Biochemist: The target is an HTH cro/C1-type domain-containing protein from the Terrabacteria group.

Target sequence: MTNILQNEYRPDYVSAPGETLLETLNAMGMSQAELAKRMERPIKTINEIIQGKATITAETALQLERVLRIPASFWLKREQRYRESLAR

Starting nanobody, numbered sequentially along the chain: EVQLQASGGGLVQAGGSLRLSCAASGRTSSTFIMAWFRQAPGKEREFVTAIIVVAGYTSYTDSVKGRFTISRDNAKNTVYLEMNSLKPEDTAVYYCATLNSFDMFAASRPESYNYWGQGTQVTVSS

Here is the predicted structure of the unmutated complex.
């Protein structure tokens, strides 16, 4: 497939979960500091997740679900796919 | 304030495919979830699928998993529902709706939604 799929088809790009988290916070008008406060986590941890320096653990995914109301399974699946893409 | 125009319905034989469109206009800056519901005659409106537009998270009712796909074109403020392997029980008026929150746990409840389109008829003959 060299025509439309190469030119218009997005390749197997896997966005980092931190990119999605930052976009979500911006759409909600919530600061990273406020997210950290609601999750009862250090702001450094939130910053590292957003920058892709820290993984999203099950505990973090459940805290994101509680605060943002986006299921933990979304965050964990996005993290898994991202880490797999890095291993190549 | 938000107007929703659903289109793409029609008559199709079992096993066939249709693609529905839902175009949003007006004040769409707070539209965080877009969803499709359907209502067969004499039945209550039921959840089909939803997408969190910024995050791309999707959820589907079990009876359509693997057959229906929701997607979004951000440039057109439009979501699509690609329906494959259609069955007579998929016959219904399909409605699109928008929700001003990110709460996917509320996304299956029609009463949570802020704005509704007029719907488009899908008829699947055996």
């Amino acid at each position: 497939m060299t025509n439309i799929l190469q030119n218009e088809y997005r390749p197997d790009y896997v966005s980092a979960p931190g990119e999605t988290l930052l976009e979500t916070l911006n759409a909600m008008g919530m600061s990273q500091a406020e997210l950290a406060k609601r999750m009862e986590r250090p702001i450094k941890t939130i910053n590292e997740i957003i920058q892709g320096k820290a993984t999203i653990t099950a505990e973090t995914a459940l805290q994101l679900e509680r605060v943002l109301r986006i299921p933990a399974s979304f965050w964990l699946k996005r993290e898994q796919r991202y880490r797999e893409s890095l291993a190549r | 304030e938000v107007q929703l125009q659903a289109s793409g319905g029609g008559l199709v034989q079992a096993g066939g495919s249709l693609r529905l469109s839902c175009a949003a206009s007006g004040r769409t800056s707070s539209t965080f979830i877009m969803a499709w519901f359907r209502q067969a005659p004499g039945k209550e409106r039921e959840f089909v699928t939803a997408i969190i537009v910024v995050a791309g998270y999707t959820s589907y009712t079990d009876s359509v998993k693997g057959r229906f796909t929701i997607s979004r074109d951000n440039a057109k403020n439009t979501v699509y529902l690609e329906m494959n392997s259609l069955k007579p029980e998929d016959t219904a008026v399909y409605y699109c709706a928008t929700l001003n929150s990110f709460d996917m746990f509320a996304a299956s409840r029609p009463e949570s939604y802020n704005y509704w389109g007029q719907g488009t008829q899908v008829t699947v003959s055996s």

Structural biologist: All the structures and outcomes here are computed predictions, and none is a laboratory measurement.

Biochemist: What does p.Met104Asp do in the nanobody's CDR3?

Structural biologist: Met104 lies against the target's Pro71 and makes a backbone-to-backbone hydrogen bond with its Arg69. With aspartate, predicted binding is weaker, and no reliable pose emerges. A short, charged side chain is probably a poor neighbor for the nonpolar proline ring.

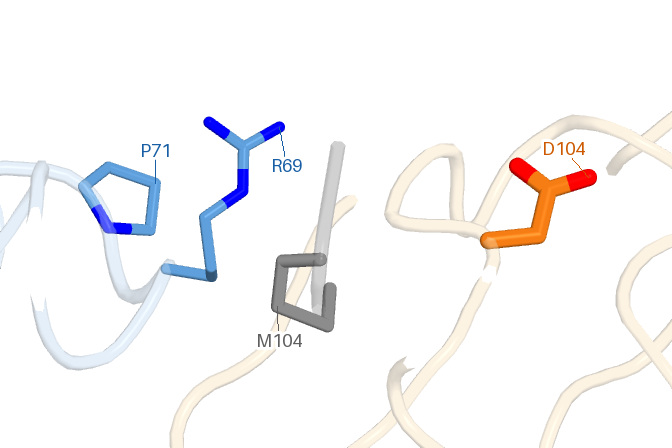
The change p.Met104Asp, overlaid on the parent's pose near Arg69 and Pro71, with the old side chain gray, the new one orange and target residues blue. Dashes in these pictures mark polar contacts in a single prediction; only those that persist from model to model count as bonds in the text.

Biochemist: And p.Ile52Leu, in CDR2?

Structural biologist: Ile52 rests on Ile70, in a target loop. Predicted affinity is higher, so this mutant becomes the parent. Leu52 keeps that contact, while the binder's Met104 loses touch with Pro71. Leucine branches farther from the backbone, which may give a better fit.

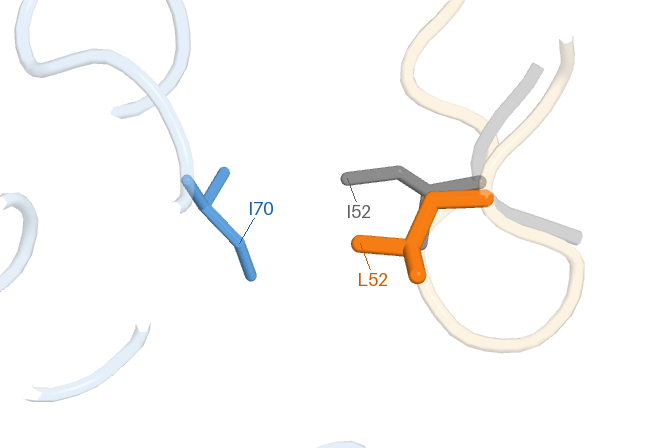
The change p.Ile52Leu beside target Ile70.

Biochemist: What about p.Phe32Trp, in CDR1?

Structural biologist: In the parent, Phe32 only grazes Ala27 on a target helix. Predicted binding is about the same, and the parent stays. Tryptophan sits more fully against Ala27, but the extra contact apparently adds little.

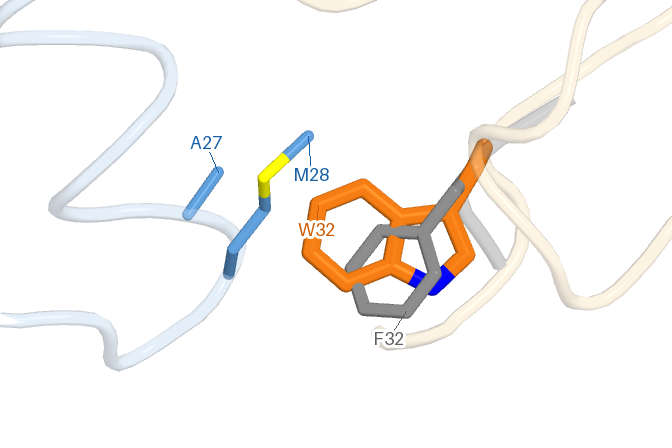
The change p.Phe32Trp with target Ala27 and Met28.

Biochemist: And p.Phe32His at the same position?

Structural biologist: That replaces the same glancing contact with target Ala27. The mutant outperforms the parent in silico by a wide margin and takes its place. His32 has no persistent contact with the target, so the contacts don't explain the gain. A smaller, more polar ring may help the neighboring loops settle.

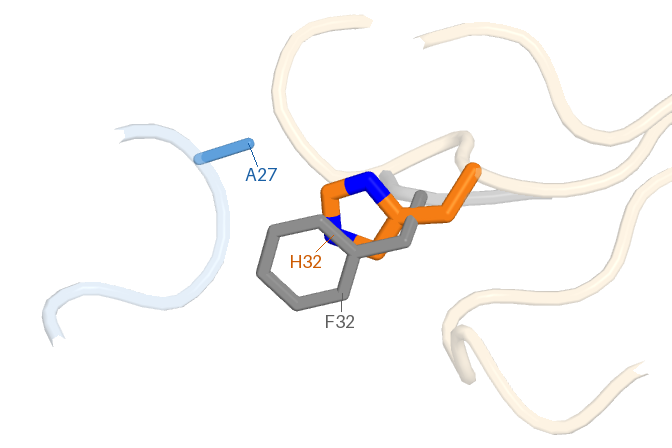
The change p.Phe32His near target Ala27.

Biochemist: How does p.Leu52Gln + p.Ala55Leu + p.Phe102Tyr + p.Phe105Pro fare?

Structural biologist: Leu52 touches the target's Ile70, and Ala55 meets its Phe74 while hydrogen-bonding through the backbone to Arg78. Phe102 covers target Ala27 and Met28, and Phe105 lies along Glu65, Arg69 and Pro71. Predicted affinity is far lower, with no dependable pose. Polar groups on greasy surfaces or a proline constraining CDR3 could be responsible, but the changes can't be separated.

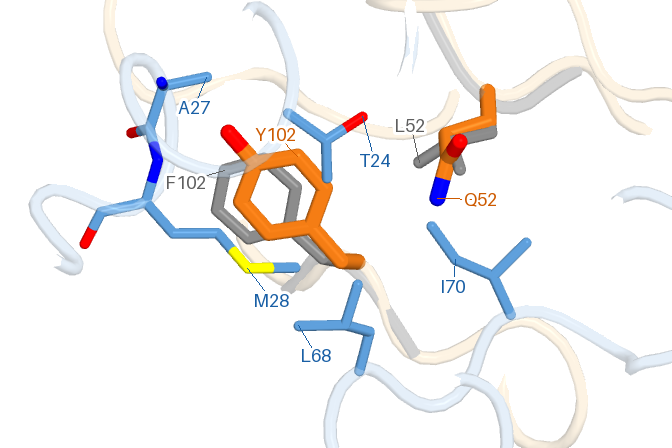
The changes p.Phe102Tyr + p.Leu52Gln overlaid on the parent's pose, with target Thr24, Ala27, Met28, Leu68 and Ile70.

Biochemist: What happens with p.Met104Ile?

Structural biologist: Met104 now contributes just its backbone hydrogen bond to target Arg69. This mutant underperforms in silico. Ile104 reaches the target's Pro71, but the hydrogen bond is gone. Branching close to the main chain may disturb the backbone pairing, which seems to matter more than touching the proline.

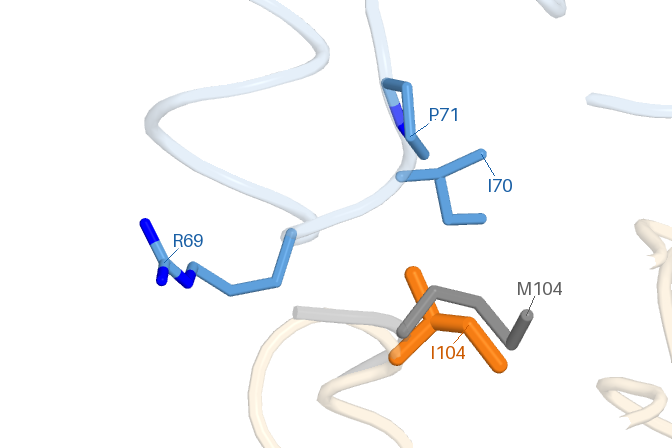
The change p.Met104Ile with target Arg69, Ile70 and Pro71.

Biochemist: And p.Ala55Ile?

Structural biologist: Ala55 has its contact with target Phe74 and its backbone bond to Arg78. Predicted affinity is essentially unchanged, so the parent keeps alanine. Ile55 spans the target's Thr20, Ile70 and Phe74, but the Arg78 bond disappears, and the binder's Val54 lets go of target Glu23 and Thr24. The gains and losses plausibly cancel.

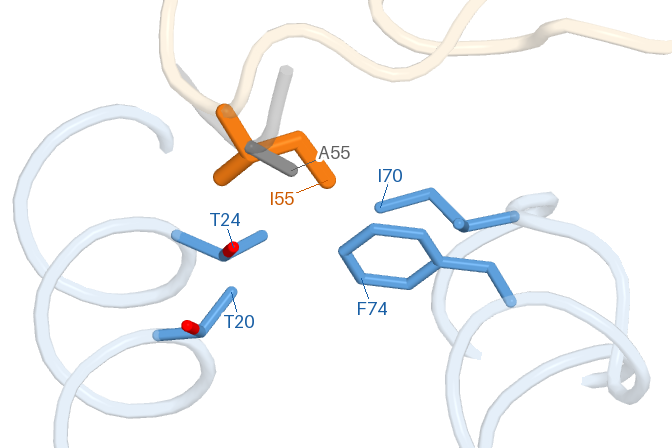
The change p.Ala55Ile among target Thr20, Thr24, Ile70 and Phe74.

Biochemist: What does p.Asp103Gln do?

Structural biologist: Asp103 nestles against the target's Arg69 and forms a salt bridge with it. Predicted binding is much weaker, and the nanobody has no convincing placement. Glutamine can hydrogen-bond but carries no charge, which suggests that the ion pair is an anchor.

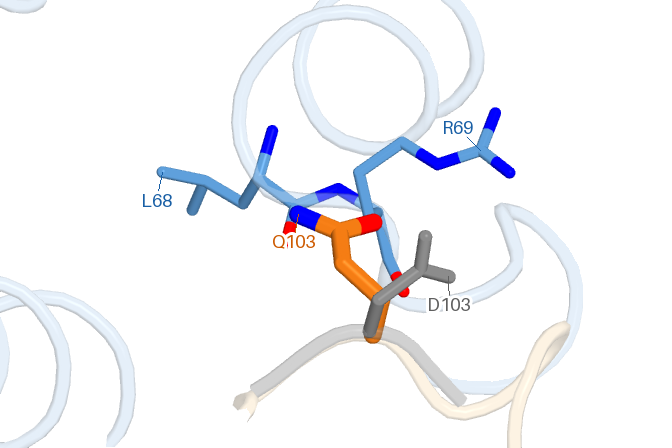
The change p.Asp103Gln overlaid on the parent's pose, beside target Leu68 and Arg69.

Biochemist: And next door, p.Phe102Met?

Structural biologist: The Phe102 ring sits on Ala27 and Met28 of the target helix. Methionine gives lower predicted affinity, although it touches the same two residues. A flat, rigid ring probably covers this nonpolar patch better than a flexible chain does.

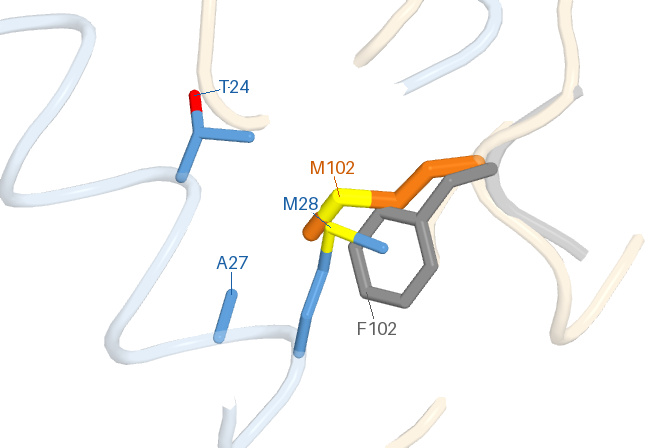
The change p.Phe102Met against target Thr24, Ala27 and Met28.

Biochemist: How about p.Leu52Val?

Structural biologist: Leu52 leans on target Ile70. The mutant underperforms heavily in silico, and Val52 scarcely reaches that residue. Valine is a carbon shorter and, like the original isoleucine, branches near the backbone, so both reach and shape appear to count.

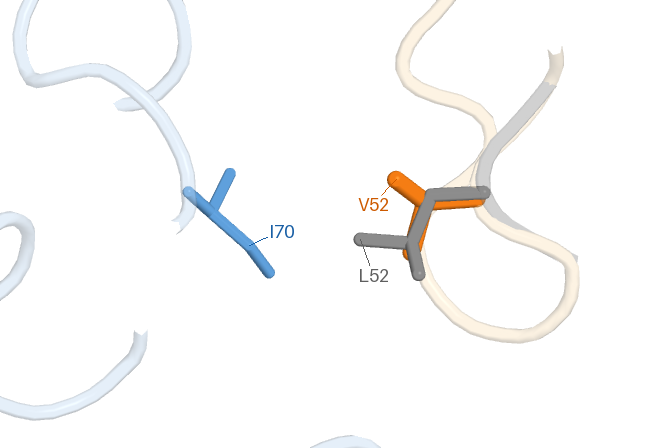
The change p.Leu52Val beside target Ile70.

Biochemist: What comes of p.Leu52Glu + p.Tyr57Val + p.Asp103Gly + p.Phe105Asp?

Structural biologist: On the target, Leu52 meets Ile70, Tyr57 covers Pro71 and Phe74, Asp103 pairs with Arg69, and Phe105 spans Glu65, Arg69 and Pro71. Predicted affinity is far lower, and no pose can be trusted. The mutant removes the salt bridge and two rings while bringing acids to nonpolar contacts, one near Glu65. Any of these could contribute.

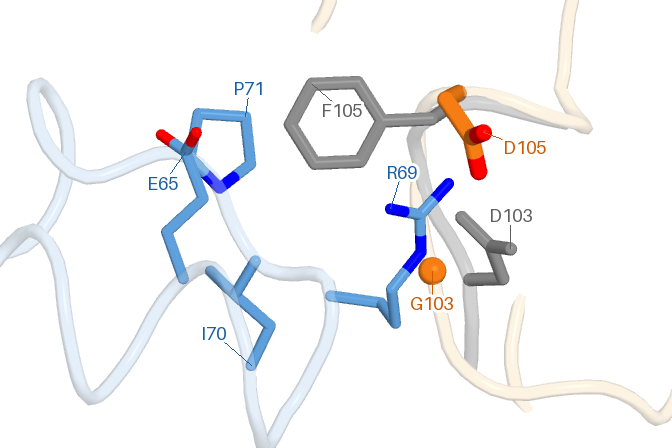
The changes p.Phe105Asp + p.Asp103Gly overlaid on the parent's pose, with target Glu65, Arg69, Ile70 and Pro71.

Biochemist: And p.Tyr57Phe + p.Phe102Leu + p.Asp103Glu + p.Phe105Trp?

Structural biologist: Tyr57 lies over target Pro71 and Phe74, and the three CDR3 residues hold the Ala27 and Met28 patch, Arg69, and the surface from Glu65 to Pro71, respectively. Predicted binding is much weaker, without a credible pose. Each change roughly preserves chemical character, so exact size and shape may matter, though no single culprit can be named.

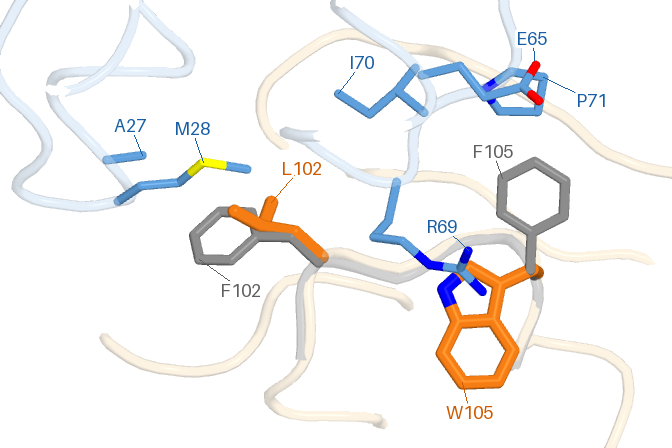
The changes p.Phe102Leu + p.Phe105Trp overlaid on the parent's pose, with target Ala27, Met28, Glu65, Arg69 and Pro71.

Biochemist: What about p.Ser30Asn + p.His32Phe + p.Asn100Asp + p.Ser112Glu?

Structural biologist: None of those four binder residues touches the target consistently. In silico, the mutant underperforms by a large margin. The restored Phe32 brushes target Ala27, and the others still make no lasting contact. Losing histidine is a reasonable suspect given its earlier benefit, but the two added negative charges could also matter.

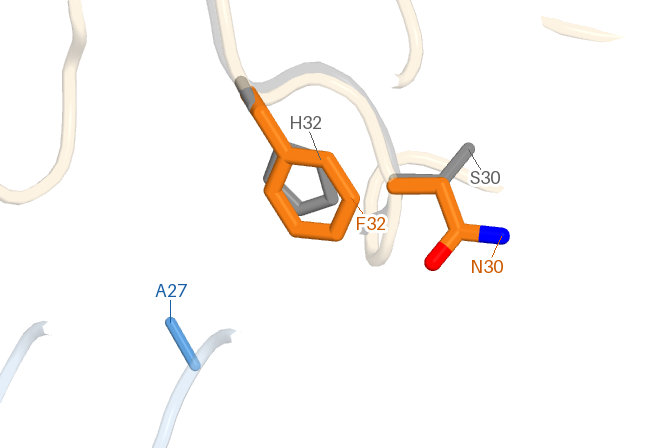
The changes p.His32Phe + p.Ser30Asn, with target Ala27.

Biochemist: And p.Leu52Gly + p.Val54Gly + p.Phe102Trp + p.Asp103Ser?

Structural biologist: Leu52 contacts the target's Ile70, Val54 its Glu23, Thr24 and Ala27, Phe102 its Ala27 and Met28, and Asp103 its Arg69. Predicted affinity is much lower, and the pose is uncertain. The glycines strip side chains from CDR2 and serine cannot form the salt bridge, so the result says little about tryptophan itself.

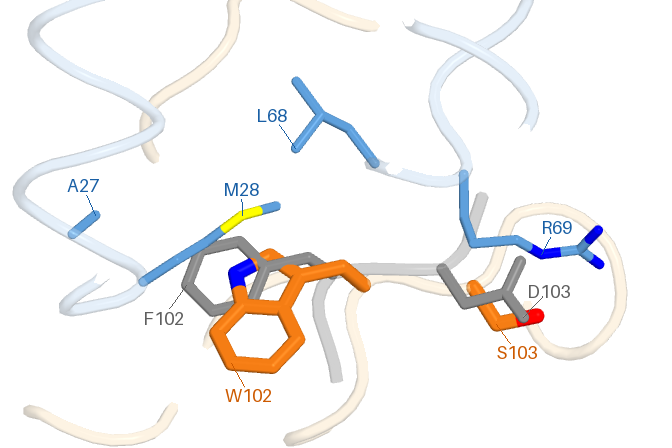
The changes p.Phe102Trp + p.Asp103Ser overlaid on the parent's pose, with target Ala27, Met28, Leu68 and Arg69.

Biochemist: What does p.Ser30Asn do alone?

Structural biologist: Ser30 makes no regular contact with the target. Predicted binding is comparable to the parent's, and serine stays. Asn30 doesn't engage the target either, so the large drop in the earlier combination probably came from the other changes.

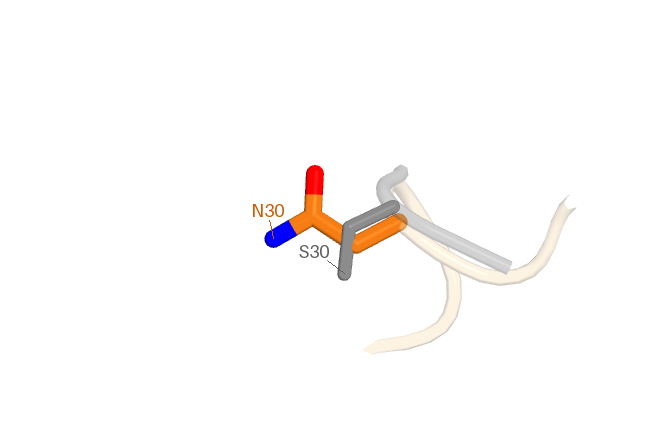
A close-up of the change p.Ser30Asn, with no target residue near enough to be drawn.

Biochemist: How does p.Thr31Val + p.Ala55Ile + p.Leu99Ser + p.Phe105Leu turn out?

Structural biologist: Thr31 and Leu99 have no stable target contacts. Ala55 meets the target's Phe74 and Arg78, and Phe105 its Glu65, Arg69 and Pro71. Predicted binding is stronger, and all four changes pass into the new parent.

Leu105 keeps those three neighbors and adds a backbone-to-backbone hydrogen bond with Arg69. Ile55 touches target Thr20 and Phe74 without the Arg78 bond, and the binder's Val54 loses Glu23 and Thr24. Val31 and Ser99 stay off the target. The new hydrogen bond is an appealing explanation, since p.Ala55Ile alone was neutral, but no mutant isolates it.

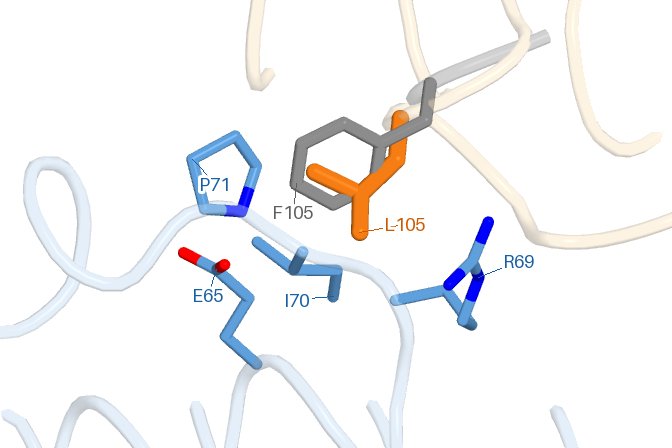
The change p.Phe105Leu with target Glu65, Arg69, Ile70 and Pro71.

Biochemist: And p.Leu52Ile + p.Tyr57Trp + p.Phe102Arg + p.Asp103His?

Structural biologist: Leu52 and Tyr57 cover the target's Ile70, Pro71 and Phe74, Phe102 its Ala27 and Met28, and Asp103 pairs with its Arg69. Predicted affinity is far below the parent's, with no well-defined pose. Likely contributors include the lost acid, a charge on the nonpolar helix patch and the return to isoleucine, though their shares are unknown.

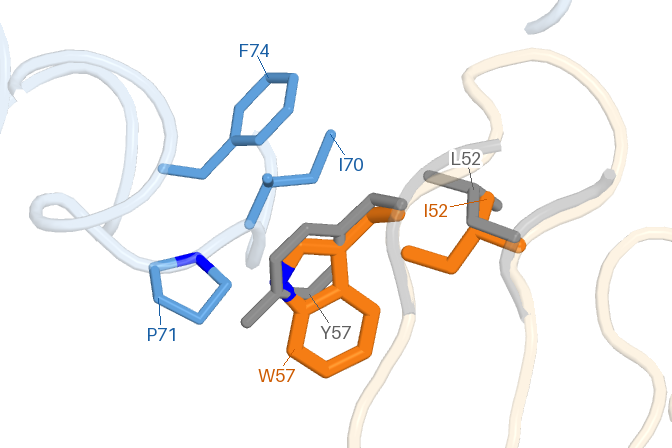
The changes p.Tyr57Trp + p.Leu52Ile overlaid on the parent's pose, with target Ile70, Pro71 and Phe74.

Biochemist: What about p.Asp103Leu?

Structural biologist: Asp103 still forms its salt bridge with target Arg69. Leucine makes predicted binding much weaker and leaves no reliable pose. It resembles aspartate in outline but is uncharged, so, together with glutamine, it points to a need for the negative charge.

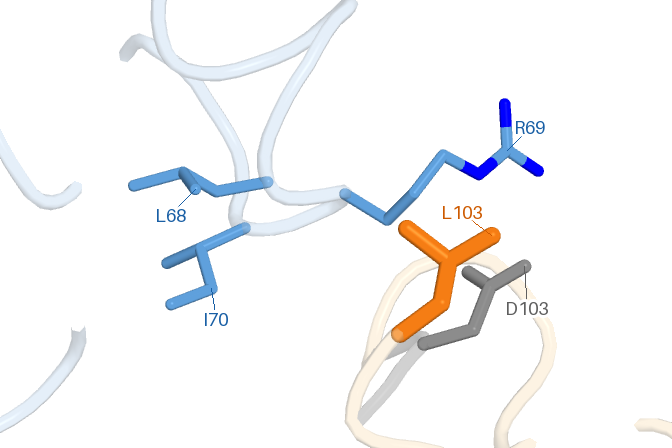
The change p.Asp103Leu overlaid on the parent's pose, with target Leu68, Arg69 and Ile70.

Biochemist: Which design is best overall?

Structural biologist: It is the parent carrying p.Thr31Val + p.Phe32His + p.Ile52Leu + p.Ala55Ile + p.Leu99Ser + p.Phe105Leu. It far outperforms the starting nanobody in silico, and its interface is predicted with confidence.

Final sequence: EVQLQASGGGLVQAGGSLRLSCAASGRTSSVHIMAWFRQAPGKEREFVTAILVVIGYTSYTDSVKGRFTISRDNAKNTVYLEMNSLKPEDTAVYYCATSNSFDMLAASRPESYNYWGQGTQVTVSS

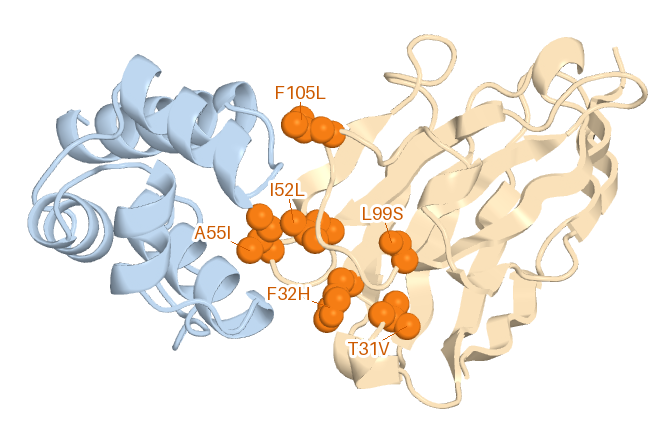
The whole final complex, with the target pale blue, the binder pale orange and side chains that differ from the start as orange spheres.

Biochemist: So what does this target want from a binder?

Structural biologist: The predictions favor a polar anchor on the target's Arg69, surrounded by well-fitted hydrophobic side chains. In CDR3, that means aspartate at 103 for the salt bridge, with Met104 and Leu105 hydrogen-bonding backbone to backbone. Phenylalanine at 102 suits the target's Ala27 and Met28.

In CDR2, they favor leucine at 52 against target Ile70. Tyr57 covers Pro71 and Phe74 and Val54 meets Ala27, though neither is changed alone. Position 55 accepts alanine or isoleucine beside Phe74. In CDR1, histidine at 32 is preferred over larger aromatic rings, despite making no steady contact.

The predictions argue against removing the charge at 103, placing aspartate or isoleucine at 104, shortening 52 to valine, or trading the ring at 102 for methionine. They also warn against replacing several of the main contact residues at once, even with similar ones.